Side-chain replacements in an antibody against an anti-sigma factor antagonist

The target was an anti-sigma factor antagonist from Armatimonadota: MNAAQLTVNNRPTDKGALIEAVGEVDLTTVGQLREPVLEAVNNGSKSAVIVDLSRVDFIDSAGLALLVEARKRLAPDARPLHILLTPGRQPERVLRLGRFDTIMNLAYDFADIA

The starting antibody Fv (chains H: and L:, each numbered sequentially; target residues take no prefix) was: VH: QVQLQESGPGLVKPSETLSLTCTVSGGSISSRGISWGWIRQPPGKGLEWIGSILEIGIAFYNPSLKSRVTISVDTSKNQFSLKMNSMTAADTAVYYCARSGESDFSEPFSFFNLAFDYWGQGTLVTVSS VL: QSALTQPPSVSGAPGQRVAISCTGSSADGDDYGGVHWYQQLPRTAPKLLIYGNNKRASGVPDRFSGSQSGTSASLVITGLQPEDEADYFCQSLKLSTFSNVFGTGTKVTVL

Structure prediction before any mutation:
Amino acid sequence: MNAAQLTVNNRPTDKGALIEAVGEVDLTTVGQLREPVLEAVNNGSKSAVIVDLSRVDFIDSAGLALLVEARKRLAPDARPLHILLTPGRQPERVLRLGRFDTIMNLAYDFADIA
Amino acid sequence: QVQLQESGPGLVKPSETLSLTCTVSGGSISSRGISWGWIRQPPGKGLEWIGSILEIGIAFYNPSLKSRVTISVDTSKNQFSLKMNSMTAADTAVYYCARSGESDFSEPFSFFNLAFDYWGQGTLVTVSS
Amino acid sequence: QSALTQPPSVSGAPGQRVAISCTGSSADGDDYGGVHWYQQLPRTAPKLLIYGNNKRASGVPDRFSGSQSGTSASLVITGLQPEDEADYFCQSLKLSTFSNVFGTGTKVTVL
Repeated sequence: MNAAQLTVNNRPTDKGALIEAVGEVDLTTVGQLREPVLEAVNNGSKSAVIVDLSRVDFIDSAGLALLVEARKRLAPDARPLHILLTPGRQPERVLRLGRFDTIMNLAYDFADIA
Repeated sequence: QVQLQESGPGLVKPSETLSLTCTVSGGSISSRGISWGWIRQPPGKGLEWIGSILEIGIAFYNPSLKSRVTISVDTSKNQFSLKMNSMTAADTAVYYCARSGESDFSEPFSFFNLAFDYWGQGTLVTVSS
Repeated sequence: QSALTQPPSVSGAPGQRVAISCTGSSADGDDYGGVHWYQQLPRTAPKLLIYGNNKRASGVPDRFSGSQSGTSASLVITGLQPEDEADYFCQSLKLSTFSNVFGTGTKVTVL
């Protein structure tokens, strides 16, 4: 099976809007993640946005571009962008290699998000 | 010196899958900090990046081609390969394999901003019925 | 996918200076990584000249230089020689798609 699959759920939390993704993020699935991420970016004027990739097995350039877009849209209001990761999984390795930690907050546990 | 050599068919029928292999000599395909890519050039036209495979086995692709492209590595043969499905006449081009050396880690995203310092000689692939 | 825009051609006499611009599309203006430059002689593979805006690749003569200002990058060839007659391409990472994009290409003619 070569088709990527993605499940996305979103809910408010006391730390901001939480968008949870499970599966693979690529050009064919990224729209499912993009919609709730941009909604949270546009509608929560002061709150943080949390993208949970800890159960994502794979992220490609389409997914990376979405994270950069979210960061750019949040920056004028100084709103935090947090990315939840599982150590050693592909998304964590890709984000660390690309130095995404210099422009957004990479965390491994929801409890650690301030 | 690192050398790259493309191999594969020069003629592909419309709707068929292109398979190309790049053989690397004078260096290891598993070298750290090194990425491997495919670029094409239609006759008389410019260069188009197809995709690359990074040090840690992550492939990333030109978004306009992503749905029909796969790049893979065979470390035992010191080779990487391109598969491109559903070929059409518009895909007729010279196909190059290439290497990108160490990134400048002082910039964010620099590992993805590939500078191709070694190229194969290129192989013409014609899509014709 | 947008290409980086270059003039189709530039020309100069031997010994003169030529410059080639490389500009991102208006939709993506400032969202590119460092710019790389390639020389392509007829029927040969491209050769890396400049990487990271201004660093010369190994074996590239000092008469080739690169710079970046704002949304535009430039390749400059001083002391133009007959063997510099070739096509030149810029290339960079487009951040909005996280993809490597080549410029439209510039033919340099030595008069």

All structures and binding changes described here were predicted by computation, and none was measured.

Trial 1. With H:Phe105 to Gly and H:Ser110 to Asp in place, predicted binding stayed about level. In CDR-H3, the phenylalanine had only grazed target Arg99, whereas the glycine hydrogen-bonded to it through the backbone. Neither residue at H:110 made steady contact. The parent was kept.

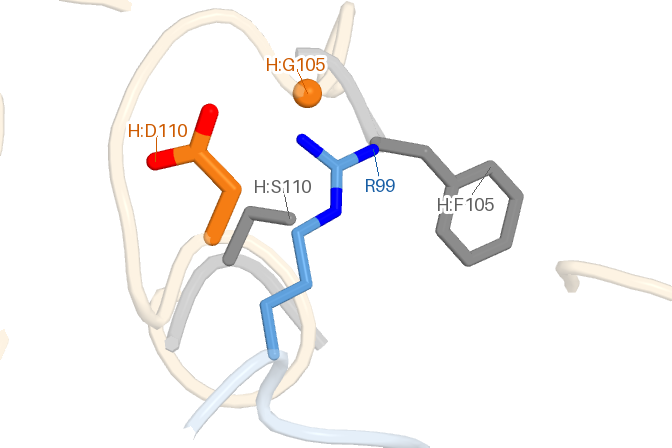
H:Phe105 to Gly and H:Ser110 to Asp near target Arg99, with old side chains gray, new ones orange and target residues blue. Here and below, any dashes link polar atoms that lie close in one sampled model; the description keeps to bonds found in a majority of the models.

Trial 2. When H:Ile58 to Gly and H:Phe109 to Leu were put into the binder, predicted affinity fell. Glycine gave up the CDR-H2 packing against target Gln90 and Val94. Leucine preserved the contacts with Val68, Phe100 and Ile103 and the backbone hydrogen bond to Gly98. The pose shifted, however, and L:Phe98 lost Ser61 and Phe100. Neither replacement could be blamed alone, and both were dropped.

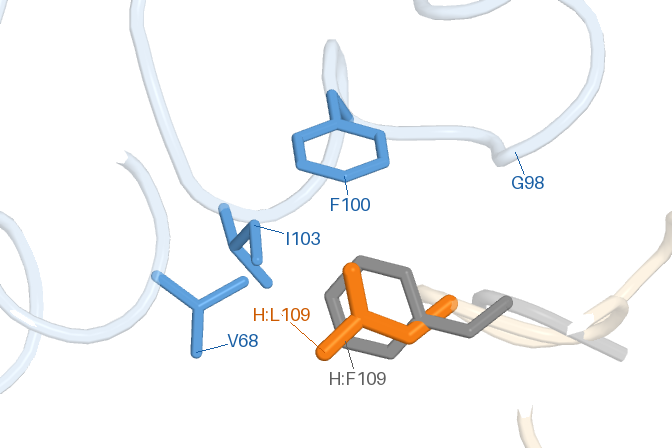
H:Phe109 to Leu among target Val68, Gly98, Phe100 and Ile103.

Trial 3. The replacement L:Thr97 to Asn roughly retained the parent's computed affinity. Both small polar side chains in CDR-L3 merely brushed target Ser61 and Ala65. Changes elsewhere, including a new salt bridge from H:Glu55 to Arg93, brought no net benefit, and threonine stayed.

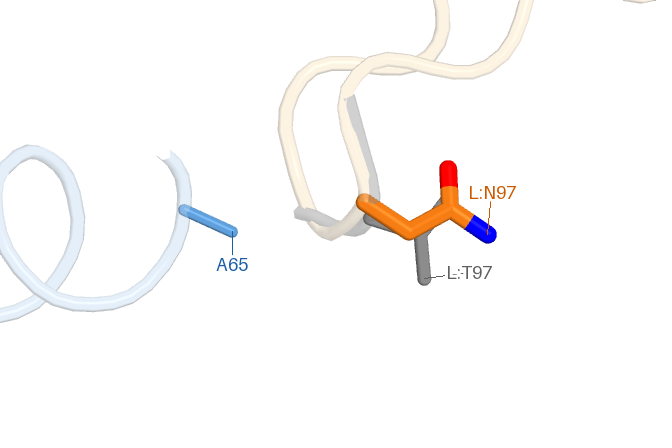
L:Thr97 to Asn beside target Ala65.

Trial 4. For H:Phe109 to Ile with L:Phe98 to Asn, modelled binding became far worse. In the parent, L:Phe98 lay against target Ser61, Leu64 and Ala65 and shared Val68 and Phe100 with H:Phe109. Removing both rings probably left this largely hydrophobic surface poorly covered, although the variant could not be placed reliably. It was discarded.

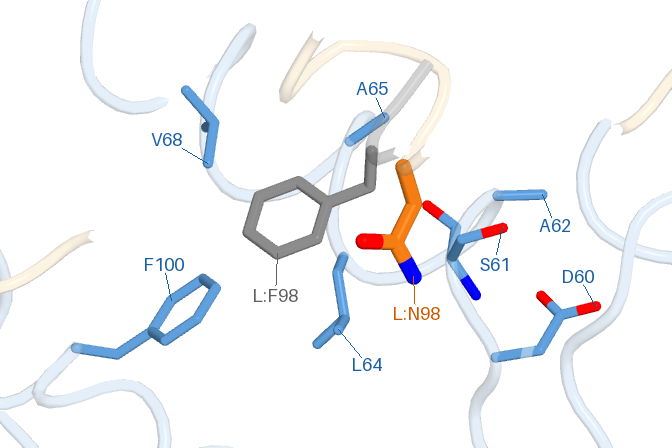
L:Phe98 to Asn, overlaid on the parent's pose, with target Asp60, Ser61, Ala62, Leu64, Ala65, Val68 and Phe100.

Trial 5. The variant carrying H:Ile58 to Ser and H:Phe111 to Trp was predicted to bind about as well as the parent. Serine scarcely reached target Gln90 and Val94, while tryptophan maintained the contact with Leu97. H:Phe60 settled against Asp60, Ser61 and Leu64, perhaps offsetting the lost isoleucine packing. The parent was unchanged.

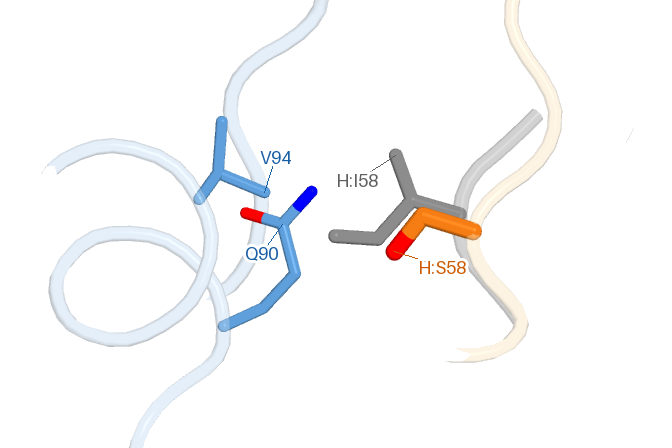
H:Ile58 to Ser beside target Gln90 and Val94.

Trial 6. With H:Gly57 to Asp in place, predicted binding rose. Glycine had made no lasting contact, whereas the new CDR-H2 carboxylate formed a salt bridge with Arg93 on a target helix. The charge pair apparently outweighed the loss of packing between H:Ile56 and Leu97. This variant became the parent.

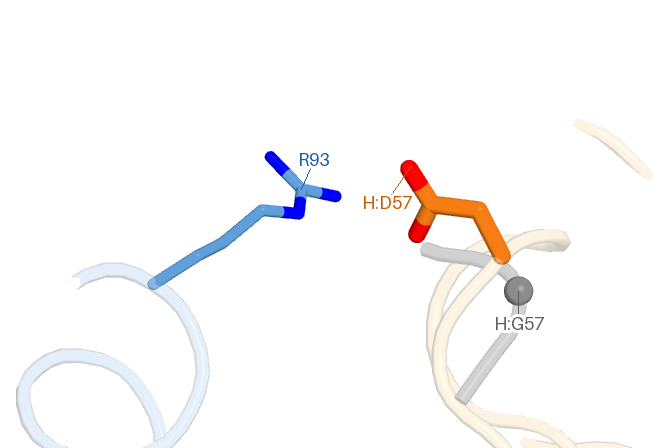
H:Gly57 to Asp beside target Arg93.

Trial 7. When H:Ser106 to Asp and L:Thr97 to Ile were introduced, computed affinity rose. Unlike the serine, the aspartate lightly touched target Arg99, suggesting a loose electrostatic attraction. Isoleucine skimmed Ser61 and Ala65 as threonine had, but offered a wholly nonpolar side chain. These faint contacts did not establish which replacement mattered, and both were carried forward.

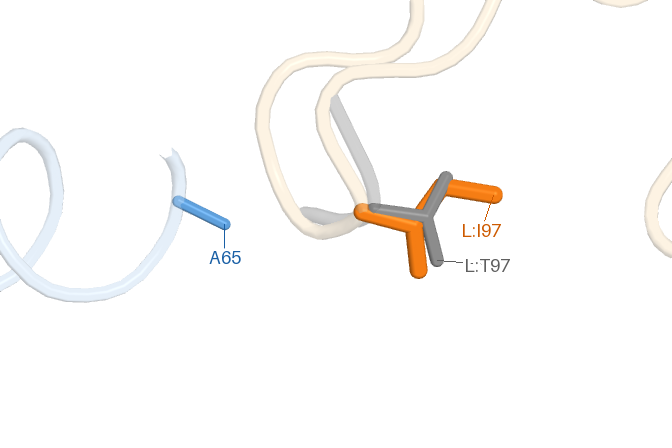
L:Thr97 to Ile beside target Ala65.

Trial 8. The replacement H:Leu54 to Tyr left predicted affinity near that of the parent. Either side chain rested on target Leu97, so the larger ring seemed to add little, even with a new contact between H:Phe60 and Val94. Leucine was retained.

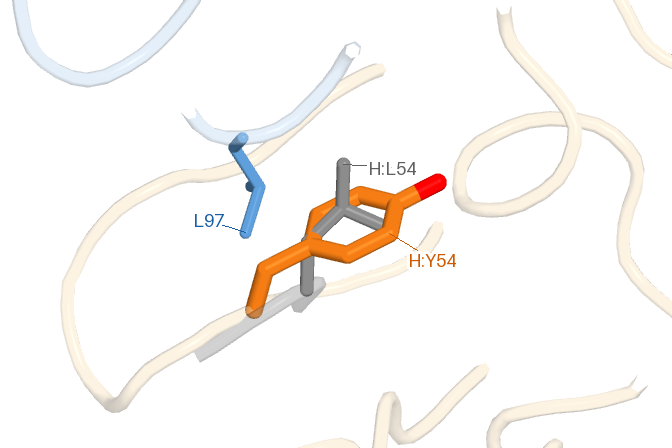
H:Leu54 to Tyr beside target Leu97.

Trial 9. In the case of L:Ser96 to Leu, modelled binding worsened. Both residues made only glancing contact with target Ala65, so the added hydrophobic bulk found no new packing. The contacts did not explain the decline, and serine stayed.

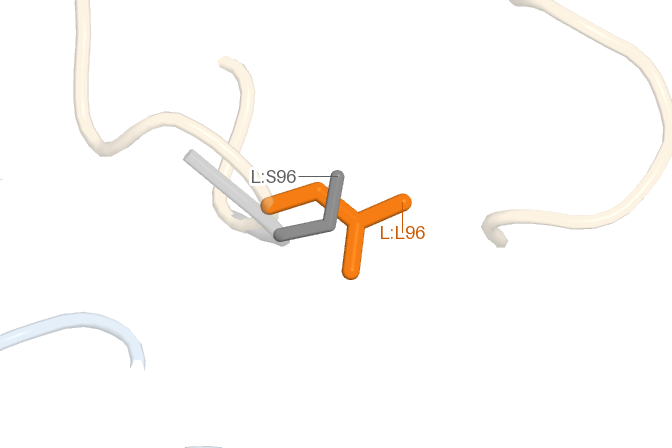
L:Ser96 to Leu, with no target residue near enough to be drawn.

Trial 10. The variant combining L:Ile97 to Asn and L:Phe98 to Val was predicted to bind far worse. No dependable pose emerged, leaving its contacts unknown. Valine was plausibly too short to span the target surface from Ser61 to Val68 and Phe100, though losing the isoleucine may also have contributed. Neither replacement was kept.

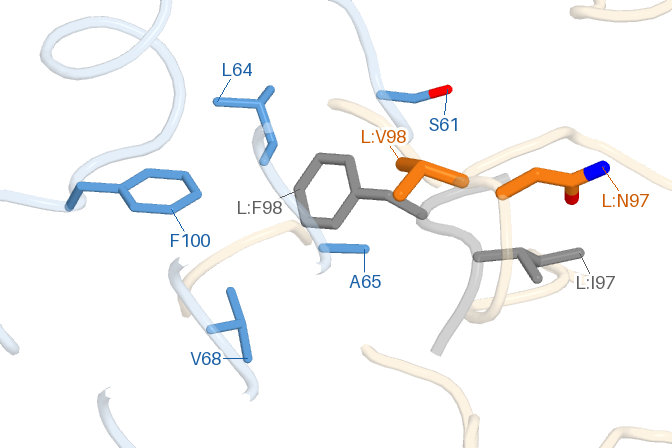
L:Phe98 to Val and L:Ile97 to Asn with target Ser61, Leu64, Ala65, Val68 and Phe100.

Trial 11. With L:Phe98 to Leu alone in place, predicted binding fell sharply. Leucine still met target Ser61 and Leu64 but lost Ala65, Val68 and Phe100. Hydrophobicity alone therefore appeared insufficient, and the site seemed to need the reach and flat face of the ring. Phenylalanine was retained.

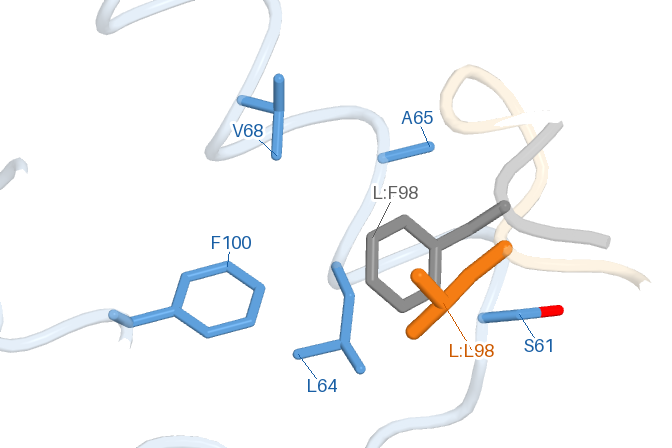
L:Phe98 to Leu among target Ser61, Leu64, Ala65, Val68 and Phe100.

Trial 12. When L:Ile97 to Thr was put into the binder, computed affinity fell. Because H:Asp106 remained, this reversal showed that isoleucine made a contribution of its own. The marginal contacts with target Ser61 and Ala65 persisted, but H:Ile58 lost its packing against Arg93, so the effect may have been indirect. Isoleucine stayed.

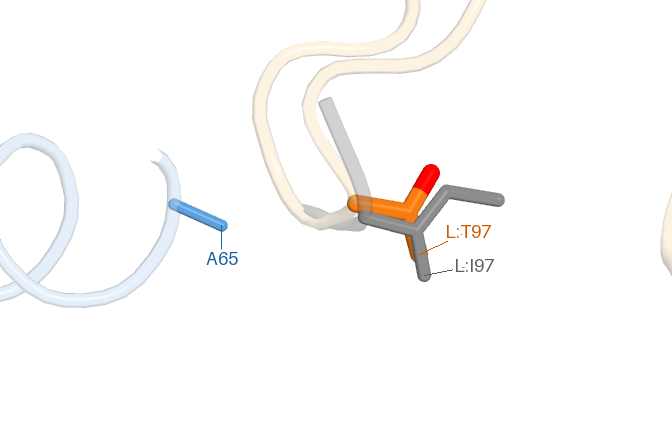
L:Ile97 to Thr beside target Ala65.

Trial 13. The replacement H:Ile58 to Ser diminished predicted affinity relative to the parent. Isoleucine had lain against target Arg93 and Val94, whereas serine only brushed Gln90 and Val94. New contacts from H:Phe60 to Ser61 and Leu64 apparently failed to compensate. The same serine had been tolerated in trial 5, alongside H:Trp111 and in an earlier parent, suggesting that its cost depended on context. It was not adopted.

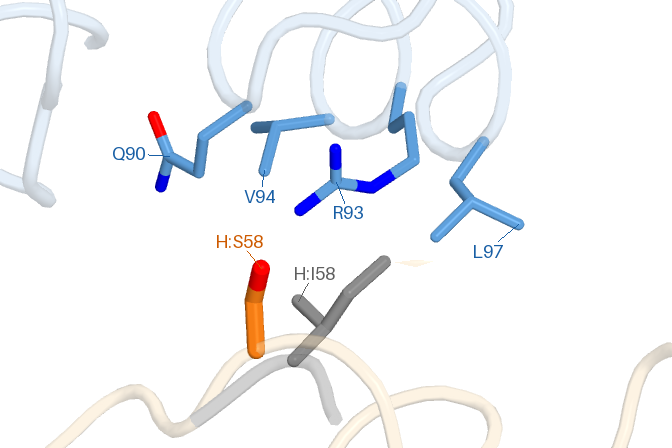
H:Ile58 to Ser with target Gln90, Arg93, Val94 and Leu97.

Trial 14. For H:Glu55 to Met with H:Glu107 to His, modelled binding improved. Methionine grazed target Leu97 as glutamate had, and neither residue at H:107 engaged the target steadily, so the contacts offered no explanation. Removing two carboxylates may have eased desolvation or repulsion among the binder's acidic residues. The pair entered the parent together.

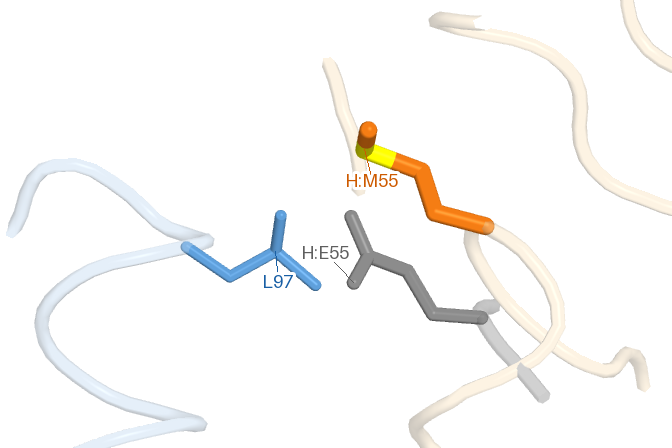
H:Glu55 to Met beside target Leu97.

Trial 15. The variant with H:Asp57 to Gly and L:Asp30 to Glu was predicted to bind worse. The salt bridge to target Arg93 vanished, although H:Met55 gained packing against Leu97. Neither acid at L:30 made steady contact. Read with trial 6, this pointed to the lost bridge as the likely cause, and the parent was kept.

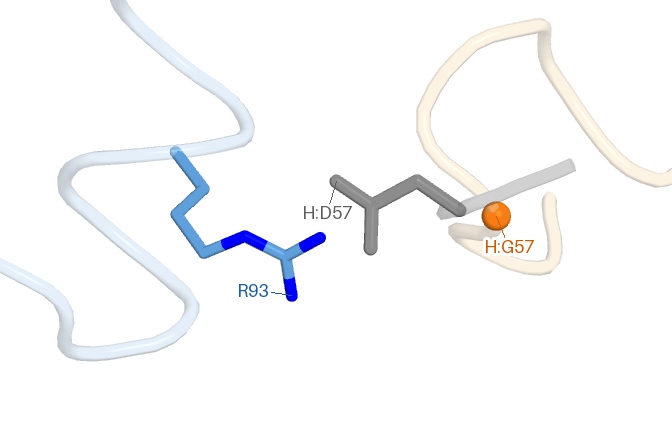
H:Asp57 to Gly beside target Arg93.

Trial 16. With L:Asp28 to Tyr and L:Asp30 to Leu in place, predicted binding fell. In CDR-L1, L:Asp28 had both rested against target Lys72 and paired with its charge. Tyrosine did neither. L:Leu30 took up packing against the lysine but could not supply a countercharge, which probably accounted for the decline. Both replacements were dropped.

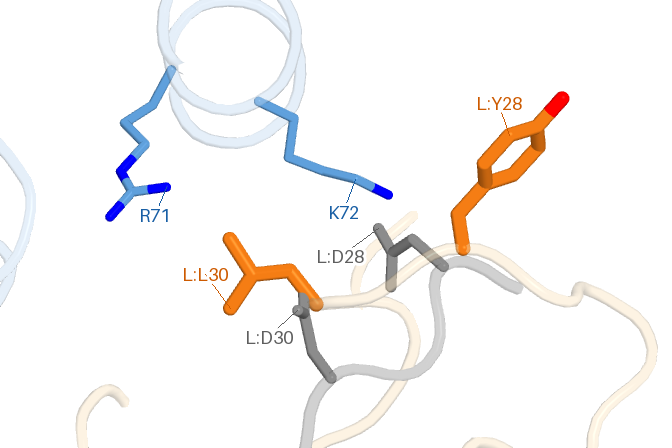
L:Asp28 to Tyr and L:Asp30 to Leu near target Arg71 and Lys72.

The best design came from trial 14 and combined H:Glu55 to Met, H:Gly57 to Asp, H:Ser106 to Asp, H:Glu107 to His and L:Thr97 to Ile. It was predicted to bind far better than the starting antibody, with a confidently modelled interface.

Its sequence was: VH: QVQLQESGPGLVKPSETLSLTCTVSGGSISSRGISWGWIRQPPGKGLEWIGSILMIDIAFYNPSLKSRVTISVDTSKNQFSLKMNSMTAADTAVYYCARSGESDFDHPFSFFNLAFDYWGQGTLVTVSS VL: QSALTQPPSVSGAPGQRVAISCTGSSADGDDYGGVHWYQQLPRTAPKLLIYGNNKRASGVPDRFSGSQSGTSASLVITGLQPEDEADYFCQSLKLSIFSNVFGTGTKVTVL

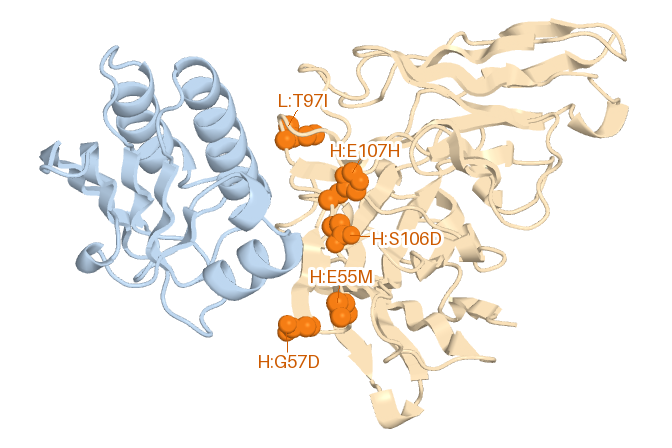
The final complex, with the target pale blue, the binder pale orange and side chains differing from the start as orange spheres.

Overall, the predictions favored aromatic cover of the target's hydrophobic helices, flanked by charge pairs. The clearest preference was for phenylalanine at L:98, spanning Ser61, Leu64, Ala65, Val68 and Phe100. H:Phe109 covered Val68, Phe100 and Ile103 and hydrogen-bonded to the Gly98 backbone, although it was never replaced alone. Nonpolar bulk at H:58 suited the surface around Val94, while target Leu97 accepted leucine or tyrosine at H:54 and, apparently, phenylalanine or tryptophan at H:111.

Around this core, the predictions favored aspartate at H:57 facing Arg93 and probably at L:28 facing Lys72, while the untested H:Lys66 paired with Asp26 and Asp60. They also preferred isoleucine at L:97 and the combination of H:Met55 and H:His107, for less evident reasons. They disfavored shrinking L:Phe98, trimming H:Ile58 on its own, placing leucine at L:96 and removing the acids that paired with Arg93 and Lys72.